Target, the translesion error-prone DNA polymerase V autoproteolytic subunit from Alphaproteobacteria, or possibly one domain of it: MLDSISYIGPIHSGLALSLPLAPSKVHCGFPSAAEDWLEDKLDLNQKLIKSPSSTFLFRVEGESMTGVGINDGDLLIVDRSIMPKHGKVVVAMVGGDMTVKRLNLKSNPPQLDPANPHFKSITEEFTVWGVVTSSITEL

Starting nanobody, with both chains numbered sequentially as shown: EVQLVESGGGLVQAGGSLGLSCSASGLDFGLDTFGWYRQAPGKQREFVARITNVAFIKYADTVKGRFTISRDNAKNTVYLQMNSLKPEDTAVYYCSSKNYRGEQYWGQGTLVTVSS

In silico complex, binder last:
């Protein structure tokens, strides 16, 4: 069974937003000093979006990619400026429908592989729409 | 402005070979699907071959095994190598591009004549 994804839109540019990044020792407890906490900063847009004019958002509808941490309801950050290479997670067009799969260029012809053993590879003709660079899961 | 310019057409004897080129500009070459179509006099334009941006290739049954489509993203050029040509391959050959929105563009065509 094919999953689907929903196109949301292009990345919307906004003001820079640098947020504190916790020190690496946080996973063992609270930070030892608040100043260490505040000196490491991260802007998620700058971290995750390399090419804003070529970057788009999709919503995942299905479970074919759960083996790589892409879950139903997730947001996908998709960059159209990245060359699709073997092993990349891609948004692809198959028969007018969009799907998210792993690109397999080692097969002949190329195919689209799920990251879930309950799903089958797609061997039908496809084009790659863009390369998935990140997924975002809301808890 | 999208432009597709075919070249390489001409007269060739049956059994011969001919290579066509299609130079593309005004589009995002590396993301688009390209194809070759042909139209013989008095006939409808028919599909010959296409190649996606990840080199998924399809041929019409009538040319499979004799024609080879390829693309060179560095030169923004699509090729059609035609071998073992037959008189029924005589046609105007058109280059086509199709983008992710489904918009399709066409070249002016190049005439291939295969004499018996």
């Amino acid at each position: 069974m094919l999953d689907s994804i929903s196109y949301i839109g292009p990345i919307h540019s906004g003001l820079a937003l640098s947020l504190p990044l916790a020190p690496s020792k946080v996973h063992c407890g609270f930070p030892s000093a608040a100043e260490d906490w505040l000196e490491d900063k991260l802007d998620l847009n700058q971290k995750l979006i390399k090419s804003p004019s070529s970057t788009f958002l999709f919503r995942v509808e299905g479970e074919s990619m759960t083996g790589v941490g892409i879950n139903d309801g997730d947001l996908l950050i998709v960059d159209r400026s990245i060359m699709p290479k073997h092993g990349k997670v891609v948004v692809a067009m198959v028969g007018g429908d969009m799907t998210v799969k792993r690109l397999n260029l080692k097969s002949n012809p190329p195919q689209l592989d799920p990251a879930n053993p309950h799903f089958k590879s797609i061997t039908e003709e496809f084009t790659v729409w863009g390369v998935v660079t990140s997924s975002i899961t809301e808890l | 402005e999208v432009q597709l310019v075919e070249s390489g057409g001409g007269l060739v004897q049956a059994g011969g070979s001919l290579g066509l080129s299609c130079s593309a500009s005004g589009l995002d070459f590396g993301l688009d699907t390209f194809g070759w179509y042909r139209q013989a006099p008095g006939k409808q334009r028919e599909f010959v071959a296409r190649i996606t941006n990840v080199a998924f290739i399809k041929y019409a049954d009538t040319v499979k095994g004799r024609f080879t489509i390829s693309r060179d993203n560095a030169k923004n050029t699509v090729y059609l190598q035609m071998n073992s040509l037959k008189p029924e391959d005589t046609a105007v050959y058109y280059c086509s591009s199709k983008n992710y929105r489904g918009e399709q563009y066409w070249g002016q065509g190049t005439l291939v004549t295969v004499s018996s």

Every structure and effect on binding described here comes from computation, not experiment.

Q: In round 1, the mutation is Ala55→Gly in the binder's CDR2, where alanine only grazes the target's Pro110. Does it reduce predicted binding?

A: Yes, it reduces it, and the variant cannot be placed reliably on the target. So faint a contact hardly explains this, but glycine may make the loop too flexible. The starting design remains the running best.

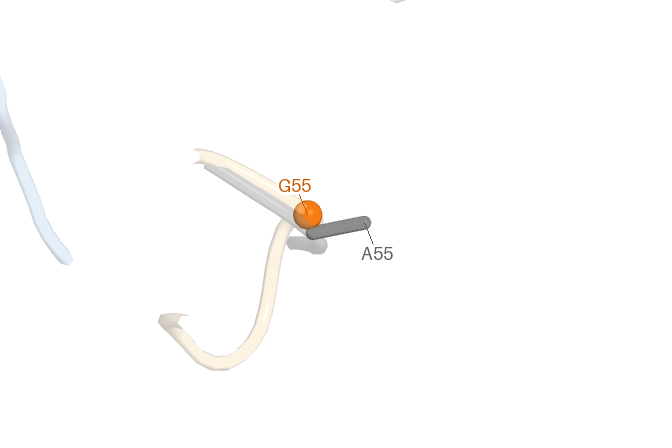
Ala55→Gly, with no target residue near enough to draw; close-ups show the old side chain in gray, the new one in orange and target residues in blue. Throughout, dashed lines are the polar contacts of just the one model drawn; the text follows the consensus of the predictions, so the two can differ.

Q: Round 2 tries Leu31→Trp/Asn53→Thr. The binder's Leu31, in CDR1, rests against the target's Arg80, and Asn53, in CDR2, hydrogen-bonds to the backbone of the target's Val128. How does the pair look for binding?

A: Poor; predicted binding deteriorates sharply, with no dependable pose, and the pair is dropped. Tryptophan may be too bulky, or threonine may miss the hydrogen bond, but their effects cannot be separated.

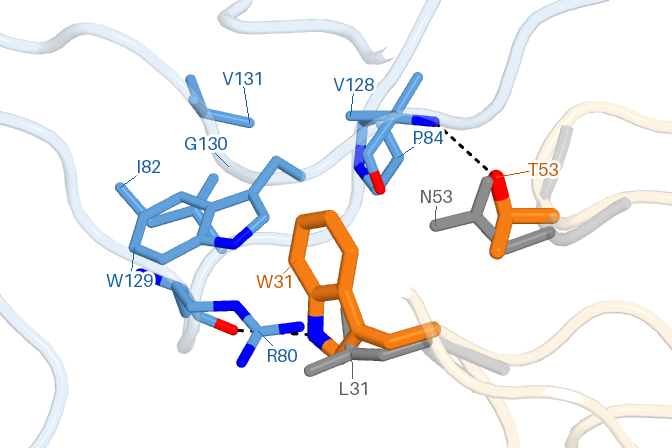
Leu31→Trp/Asn53→Thr, with target residues including Arg80, Pro84, Val128 and Trp129.

Q: Round 3 tries Phe56→Leu/Tyr100→Phe. The binder's Phe56, in CDR2, lies against the target's loop residues Pro109, Pro110, Glu124, Glu125 and Phe126. Its Tyr100, in CDR3, meets the target's Arg80 and Trp129. True or false: the variant is predicted to bind less tightly than the running best.

A: True, far less tightly, and it is discarded. No trustworthy complex emerges. Losing the ring at 56, the hydroxyl at 100, or both could be responsible.

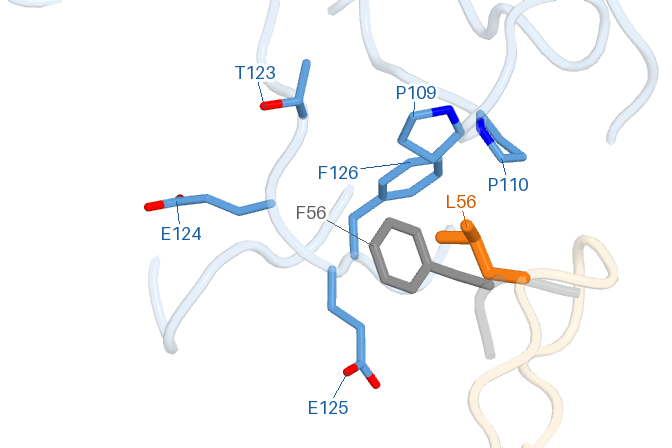
Phe56→Leu, beside the target's Pro109, Pro110 and Thr123 to Phe126.

Q: Round 4 tries Phe56→Met/Tyr100→Arg, replacing the same rings on the target's proline patch and on its Arg80 and Trp129. Does this reduce predicted binding?

A: Yes, greatly, leaving the pose uncertain and the running best unchanged. Methionine lacks a flat face, and arginine could repel the target's Arg80, though neither can be singled out.

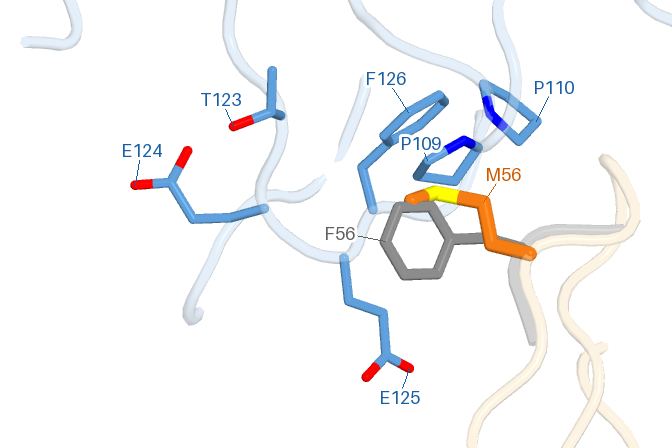
Phe56→Met, beside the target's Pro109, Pro110 and Thr123 to Phe126.

Q: Round 5 tries Thr52→Asp in CDR2. The binder's threonine nestles against the target's Glu125 and Thr127 and hydrogen-bonds to the backbone of Phe126. How does this look for binding?

A: Poor; modelled binding falls steeply, with no credible placement, so threonine stays. Aspartate probably suits this close fit badly, bringing a negative charge beside the target's Glu125.

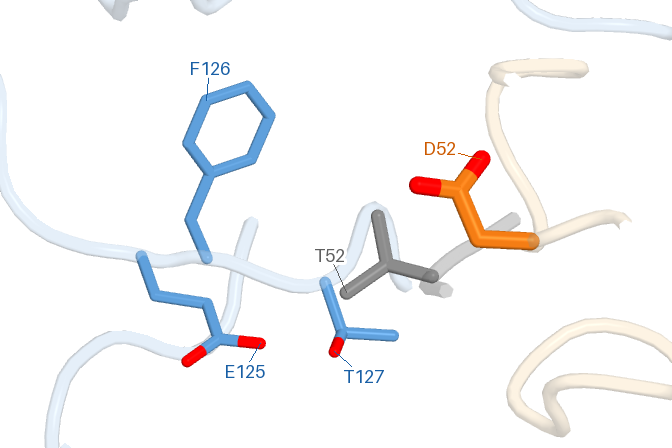
Thr52→Asp, with the target's Glu125, Phe126 and Thr127.

Q: Round 6 tries Thr52→Tyr, at the same contact with the target's Glu125 to Thr127. True or false: this variant is predicted to bind less tightly than the running best.

A: True, by a wide margin, and it is set aside without a reliable pose. Tyrosine is probably too large. Together with aspartate, it suggests that a small, neutral side chain is needed so near the target's backbone.

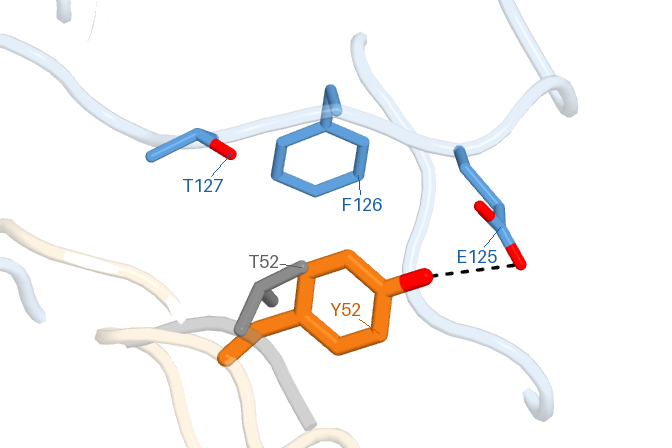
Thr52→Tyr, with the target's Glu125, Phe126 and Thr127.

Q: Round 7 tries Phe56→His, changing the ring that lies on the target's Pro109, Pro110 and Glu124 to Phe126. Does it reduce predicted binding?

A: Yes, it reduces it, and phenylalanine is retained. The pose is uncertain, but the loss is milder than with the earlier pairs. Histidine keeps a flat ring, though perhaps one too small and polar for this patch.

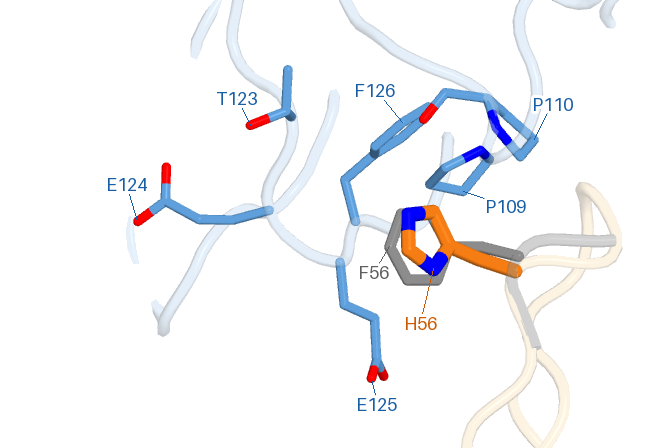
Phe56→His, beside the target's Pro109, Pro110 and Thr123 to Phe126.

Q: Round 8 tries Asn53→Phe, replacing the binder residue that hydrogen-bonds to the backbone of the target's Val128. How does this look for binding?

A: Poor; computed binding drops heavily, no convincing pose appears, and asparagine stays. Phenylalanine adds bulk and has no polar group to offer the target's strand. A lost hydrogen bond could also account for round 2.

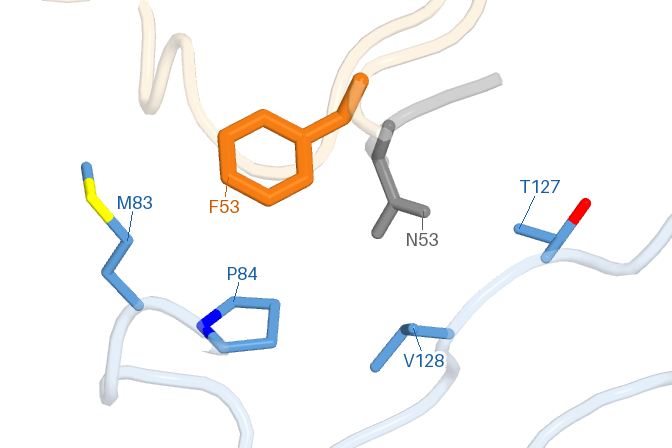
Asn53→Phe, with the target's Met83, Pro84, Thr127 and Val128.

Q: Round 9 tries Phe56→Leu by itself, at the contact with the target's prolines and Glu124 to Phe126. True or false: the variant is predicted to bind less tightly than the running best.

A: True, much less tightly, so it is rejected, again without a secure pose. This mutation alone is enough to account for round 3. Leucine is hydrophobic too, so the patch seems to need a ring's flat shape.

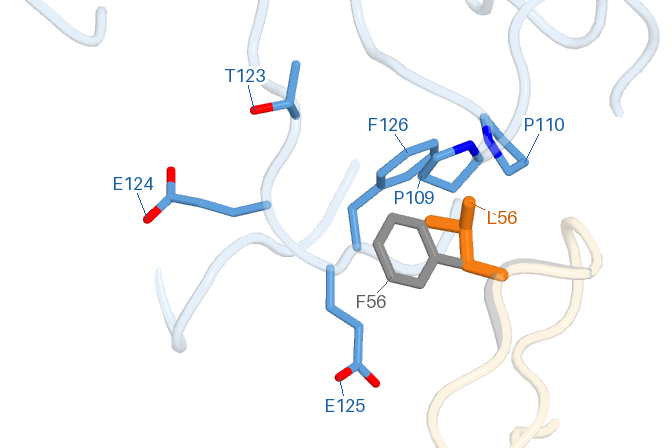
Phe56→Leu, laid onto the earlier design's pose, with the target's Pro109, Pro110 and Thr123 to Phe126.

Q: Round 10 tries Leu31→Arg/Ala55→Asp. The binder's Leu31 leans on the target's Arg80, while Ala55 just brushes the target's Pro110. Does the pair reduce predicted binding?

A: No, it increases it, and this variant becomes the running best. Arg31 still lies against Arg80 and adds a hydrogen bond to its backbone, at the price of bringing positive charges together. Asp55 touches Pro110 as lightly as alanine did. This round alone cannot say which mutation helps.

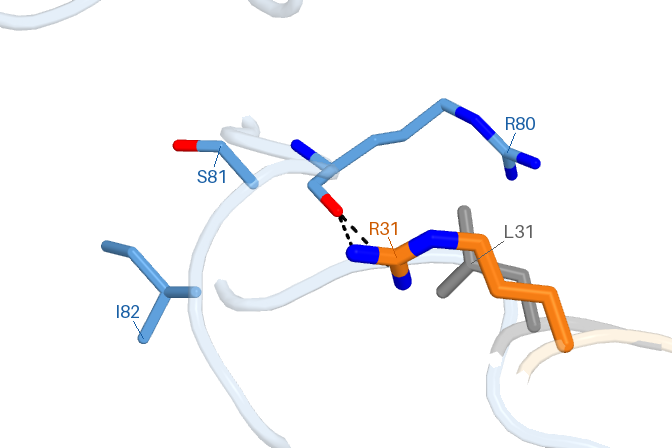
Leu31→Arg, with the target's Arg80, Ser81 and Ile82.

Q: Round 11 tries Val54→Ile in CDR2. In the running best, the binder's valine sits among the target's Pro84, Leu103, Phe126 and Val128. How does this look for binding?

A: Poor; predicted binding deteriorates, and valine is kept. Isoleucine holds on to Phe126 and Val128 but exchanges Pro84 and Leu103 for Pro110. The hydrophobic pocket seems too snug for an extra carbon.

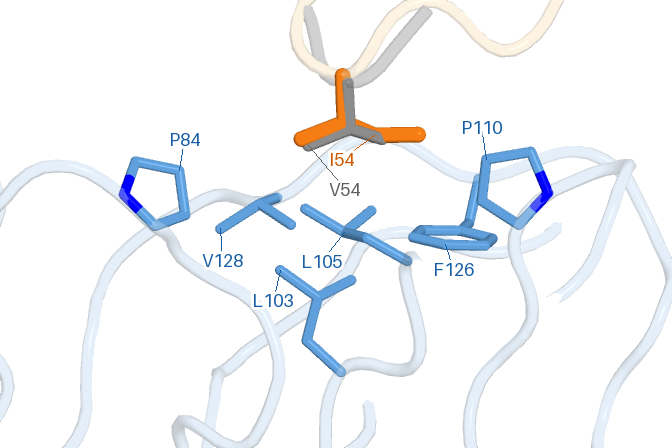
Val54→Ile, among the target's Pro84, Leu103, Leu105, Pro110, Phe126 and Val128.

Q: Round 12 tries Arg31→Leu, removing the binder arginine that lies against the target's Arg80 and bonds to its backbone. True or false: the variant is predicted to bind less tightly than the running best.

A: False; predicted binding is roughly equal, and Arg31 stays. Leucine keeps the packing but loses both the hydrogen bond and the charge repulsion, which may cancel out. This variant differs from the start only by Asp55, so that mutation probably supplies the gain of round 10, although its contacts do not show why.

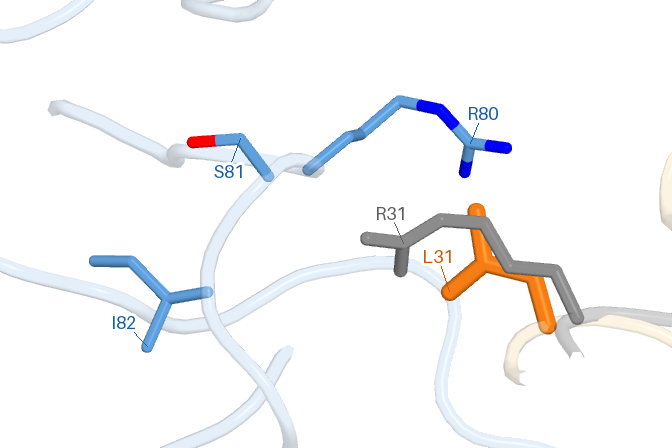
Arg31→Leu, with the target's Arg80, Ser81 and Ile82.

Q: Round 13 tries Tyr100→Trp, where the binder's tyrosine rests on the target's Arg80 and Trp129. Does it reduce predicted binding?

A: No, it increases it, and Trp100 joins the running best. The new ring keeps the contact with Trp129 and leaves Arg80 for Met98. Its broader surface probably covers these hydrophobic strand residues better.

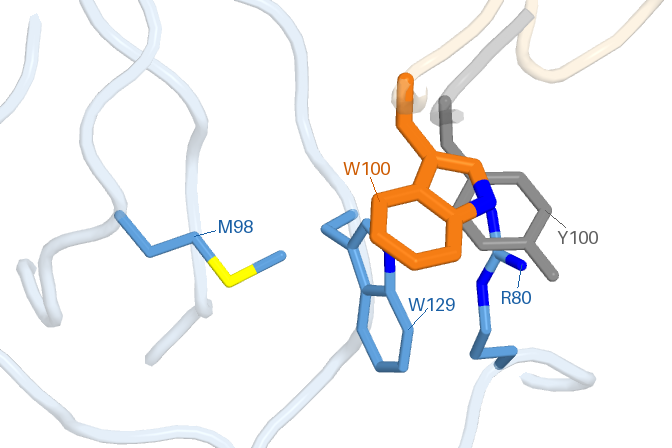
Tyr100→Trp, with the target's Arg80, Met98 and Trp129.

Q: Round 14 tries Phe56→Leu in a binder that now carries Arg31, Asp55 and Trp100. Here Phe56 contacts the target's Pro109 and Glu124 to Phe126. How does the mutation look for binding?

A: Poor; predicted binding again falls sharply, the pose becomes unreliable, and phenylalanine stays. The gains elsewhere apparently cannot make up for this ring.

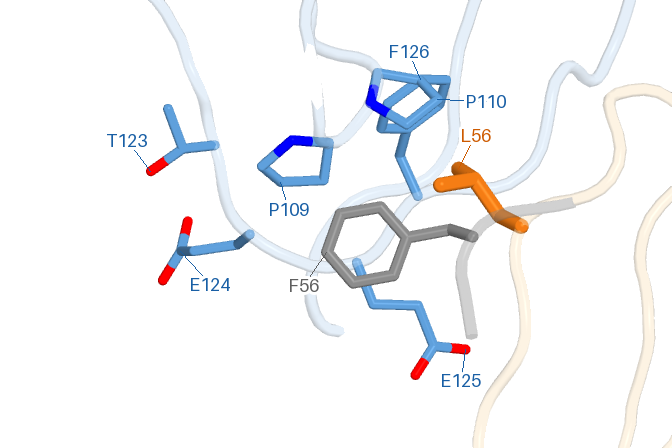
Phe56→Leu, beside the target's Pro109, Pro110 and Thr123 to Phe126.

Q: Round 15 tries Arg31→His. The binder's arginine packs against the target's Arg80 and bonds to its backbone, with their like charges close together. True or false: the variant is predicted to bind less tightly than the running best.

A: False; it is predicted to bind more tightly and becomes the running best. Histidine preserves the packing and the hydrogen bond. The binder's Asp28 also gains a salt bridge with Arg80, and Val54 regains contact with the target's Leu103. A mostly neutral ring probably relieves the repulsion and frees Arg80 to pair with Asp28.

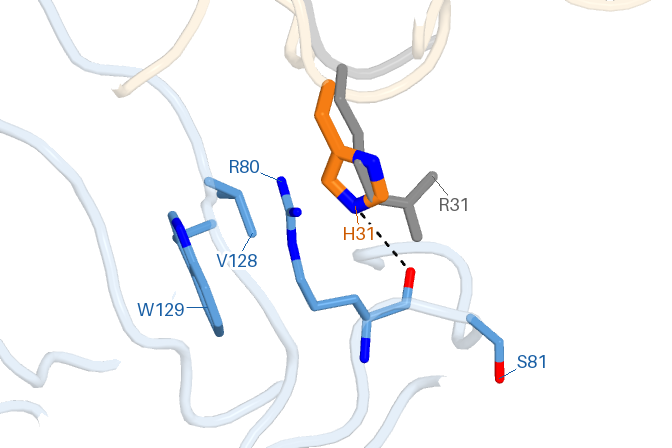
Arg31→His, with the target's Arg80, Ser81, Val128 and Trp129.

Q: Round 16 tries His31→Leu, replacing the binder ring that rests on the target's Arg80 and bonds to its backbone. Does it reduce predicted binding?

A: Yes, severely, so histidine stays. Leucine only skims the target's Arg80, Val128 and Trp129, and both the hydrogen bond and Asp28's salt bridge disappear. Leucine does no harm in round 12, but there it replaces a repelling arginine, and the binder still has Tyr100. With Trp100 turned away from Arg80, position 31 may matter more.

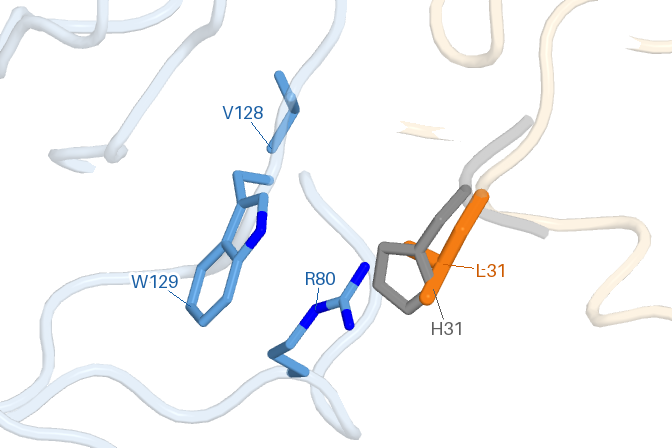
His31→Leu, with the target's Arg80, Val128 and Trp129.

Q: Round 17 tries Arg50→Thr in CDR2, where the binder's arginine lies along the target's Glu125 and forms a salt bridge with it. How does this look for binding?

A: Unremarkable, with predicted binding about unchanged, and Arg50 is retained. Threonine scarcely reaches Glu125, but the binder's Lys58 takes up the salt bridge, which probably compensates.

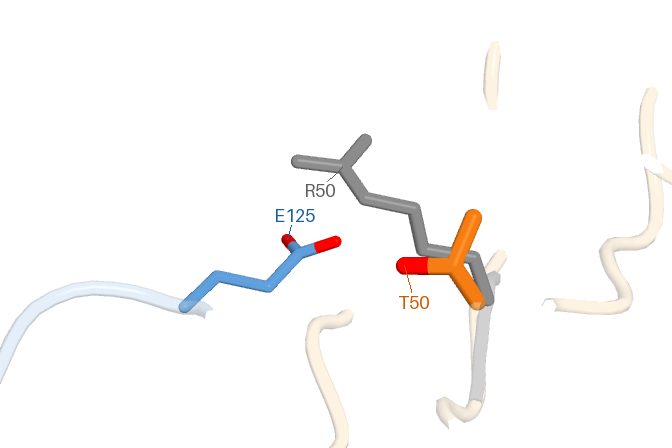
Arg50→Thr, with the target's Glu125.

Q: Round 18 tries Val54→Met, where the binder's valine fits against the target's Leu103, Phe126 and Val128. True or false: the variant is predicted to bind less tightly than the running best.

A: True, far less tightly, and valine stays. Methionine keeps those contacts and adds Thr127. However, the binder's Arg50 and Thr52 lose their packing against Glu125, and Thr52 loses its hydrogen bond to Phe126. As with isoleucine, a larger side chain seems to overfill the pocket, here perhaps lifting CDR2 away.

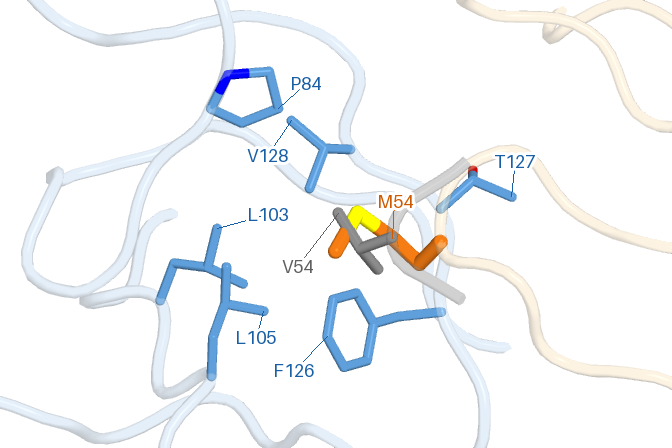
Val54→Met, among the target's Pro84, Leu103, Leu105 and Phe126 to Val128.

The best design overall comes from round 15 and carries Leu31→His/Ala55→Asp/Tyr100→Trp. It is predicted to bind far better than the start, with a confidently modelled interface.

Its sequence is: EVQLVESGGGLVQAGGSLGLSCSASGLDFGHDTFGWYRQAPGKQREFVARITNVDFIKYADTVKGRFTISRDNAKNTVYLQMNSLKPEDTAVYYCSSKNWRGEQYWGQGTLVTVSS

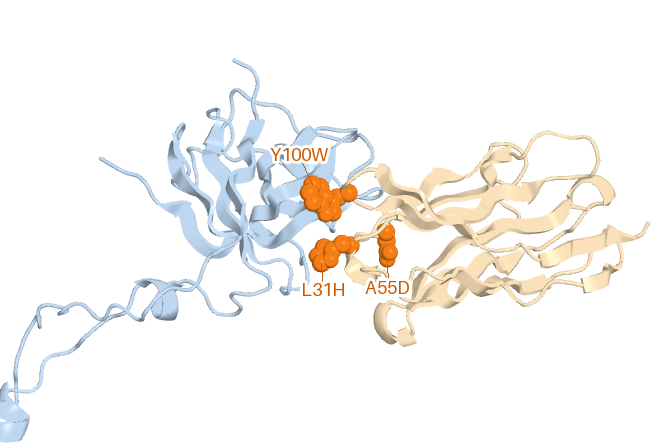
The whole final complex, with the target in pale blue, the binder in pale orange and the side chains that differ from the start as orange spheres.

The predictions favor a binder whose CDR2 fits closely along the target's Glu124 to Val128. That means a small, neutral Thr52 and a polar Asn53 hydrogen-bonding to the target's backbone, a compact Val54 in the hydrophobic pocket, and an aromatic Phe56 against Pro109, Pro110 and Phe126. Aspartate appears helpful at binder position 55, for reasons the contacts leave open. The target's Glu125 pairs with a positive side chain, and either Arg50 or Lys58 seems able to provide it.

Outside CDR2, they favor His31 bonding to the backbone of the target's Arg80, Asp28 pairing with that arginine's charge, and a broad Trp100 over the target's Met98 and Trp129. They argue against charge or bulk at binder position 52, a bulky nonpolar residue at 53, anything larger than valine at 54, glycine at 55, a smaller or non-aromatic residue at 56, and leucine or arginine at 31 once Trp100 is in place.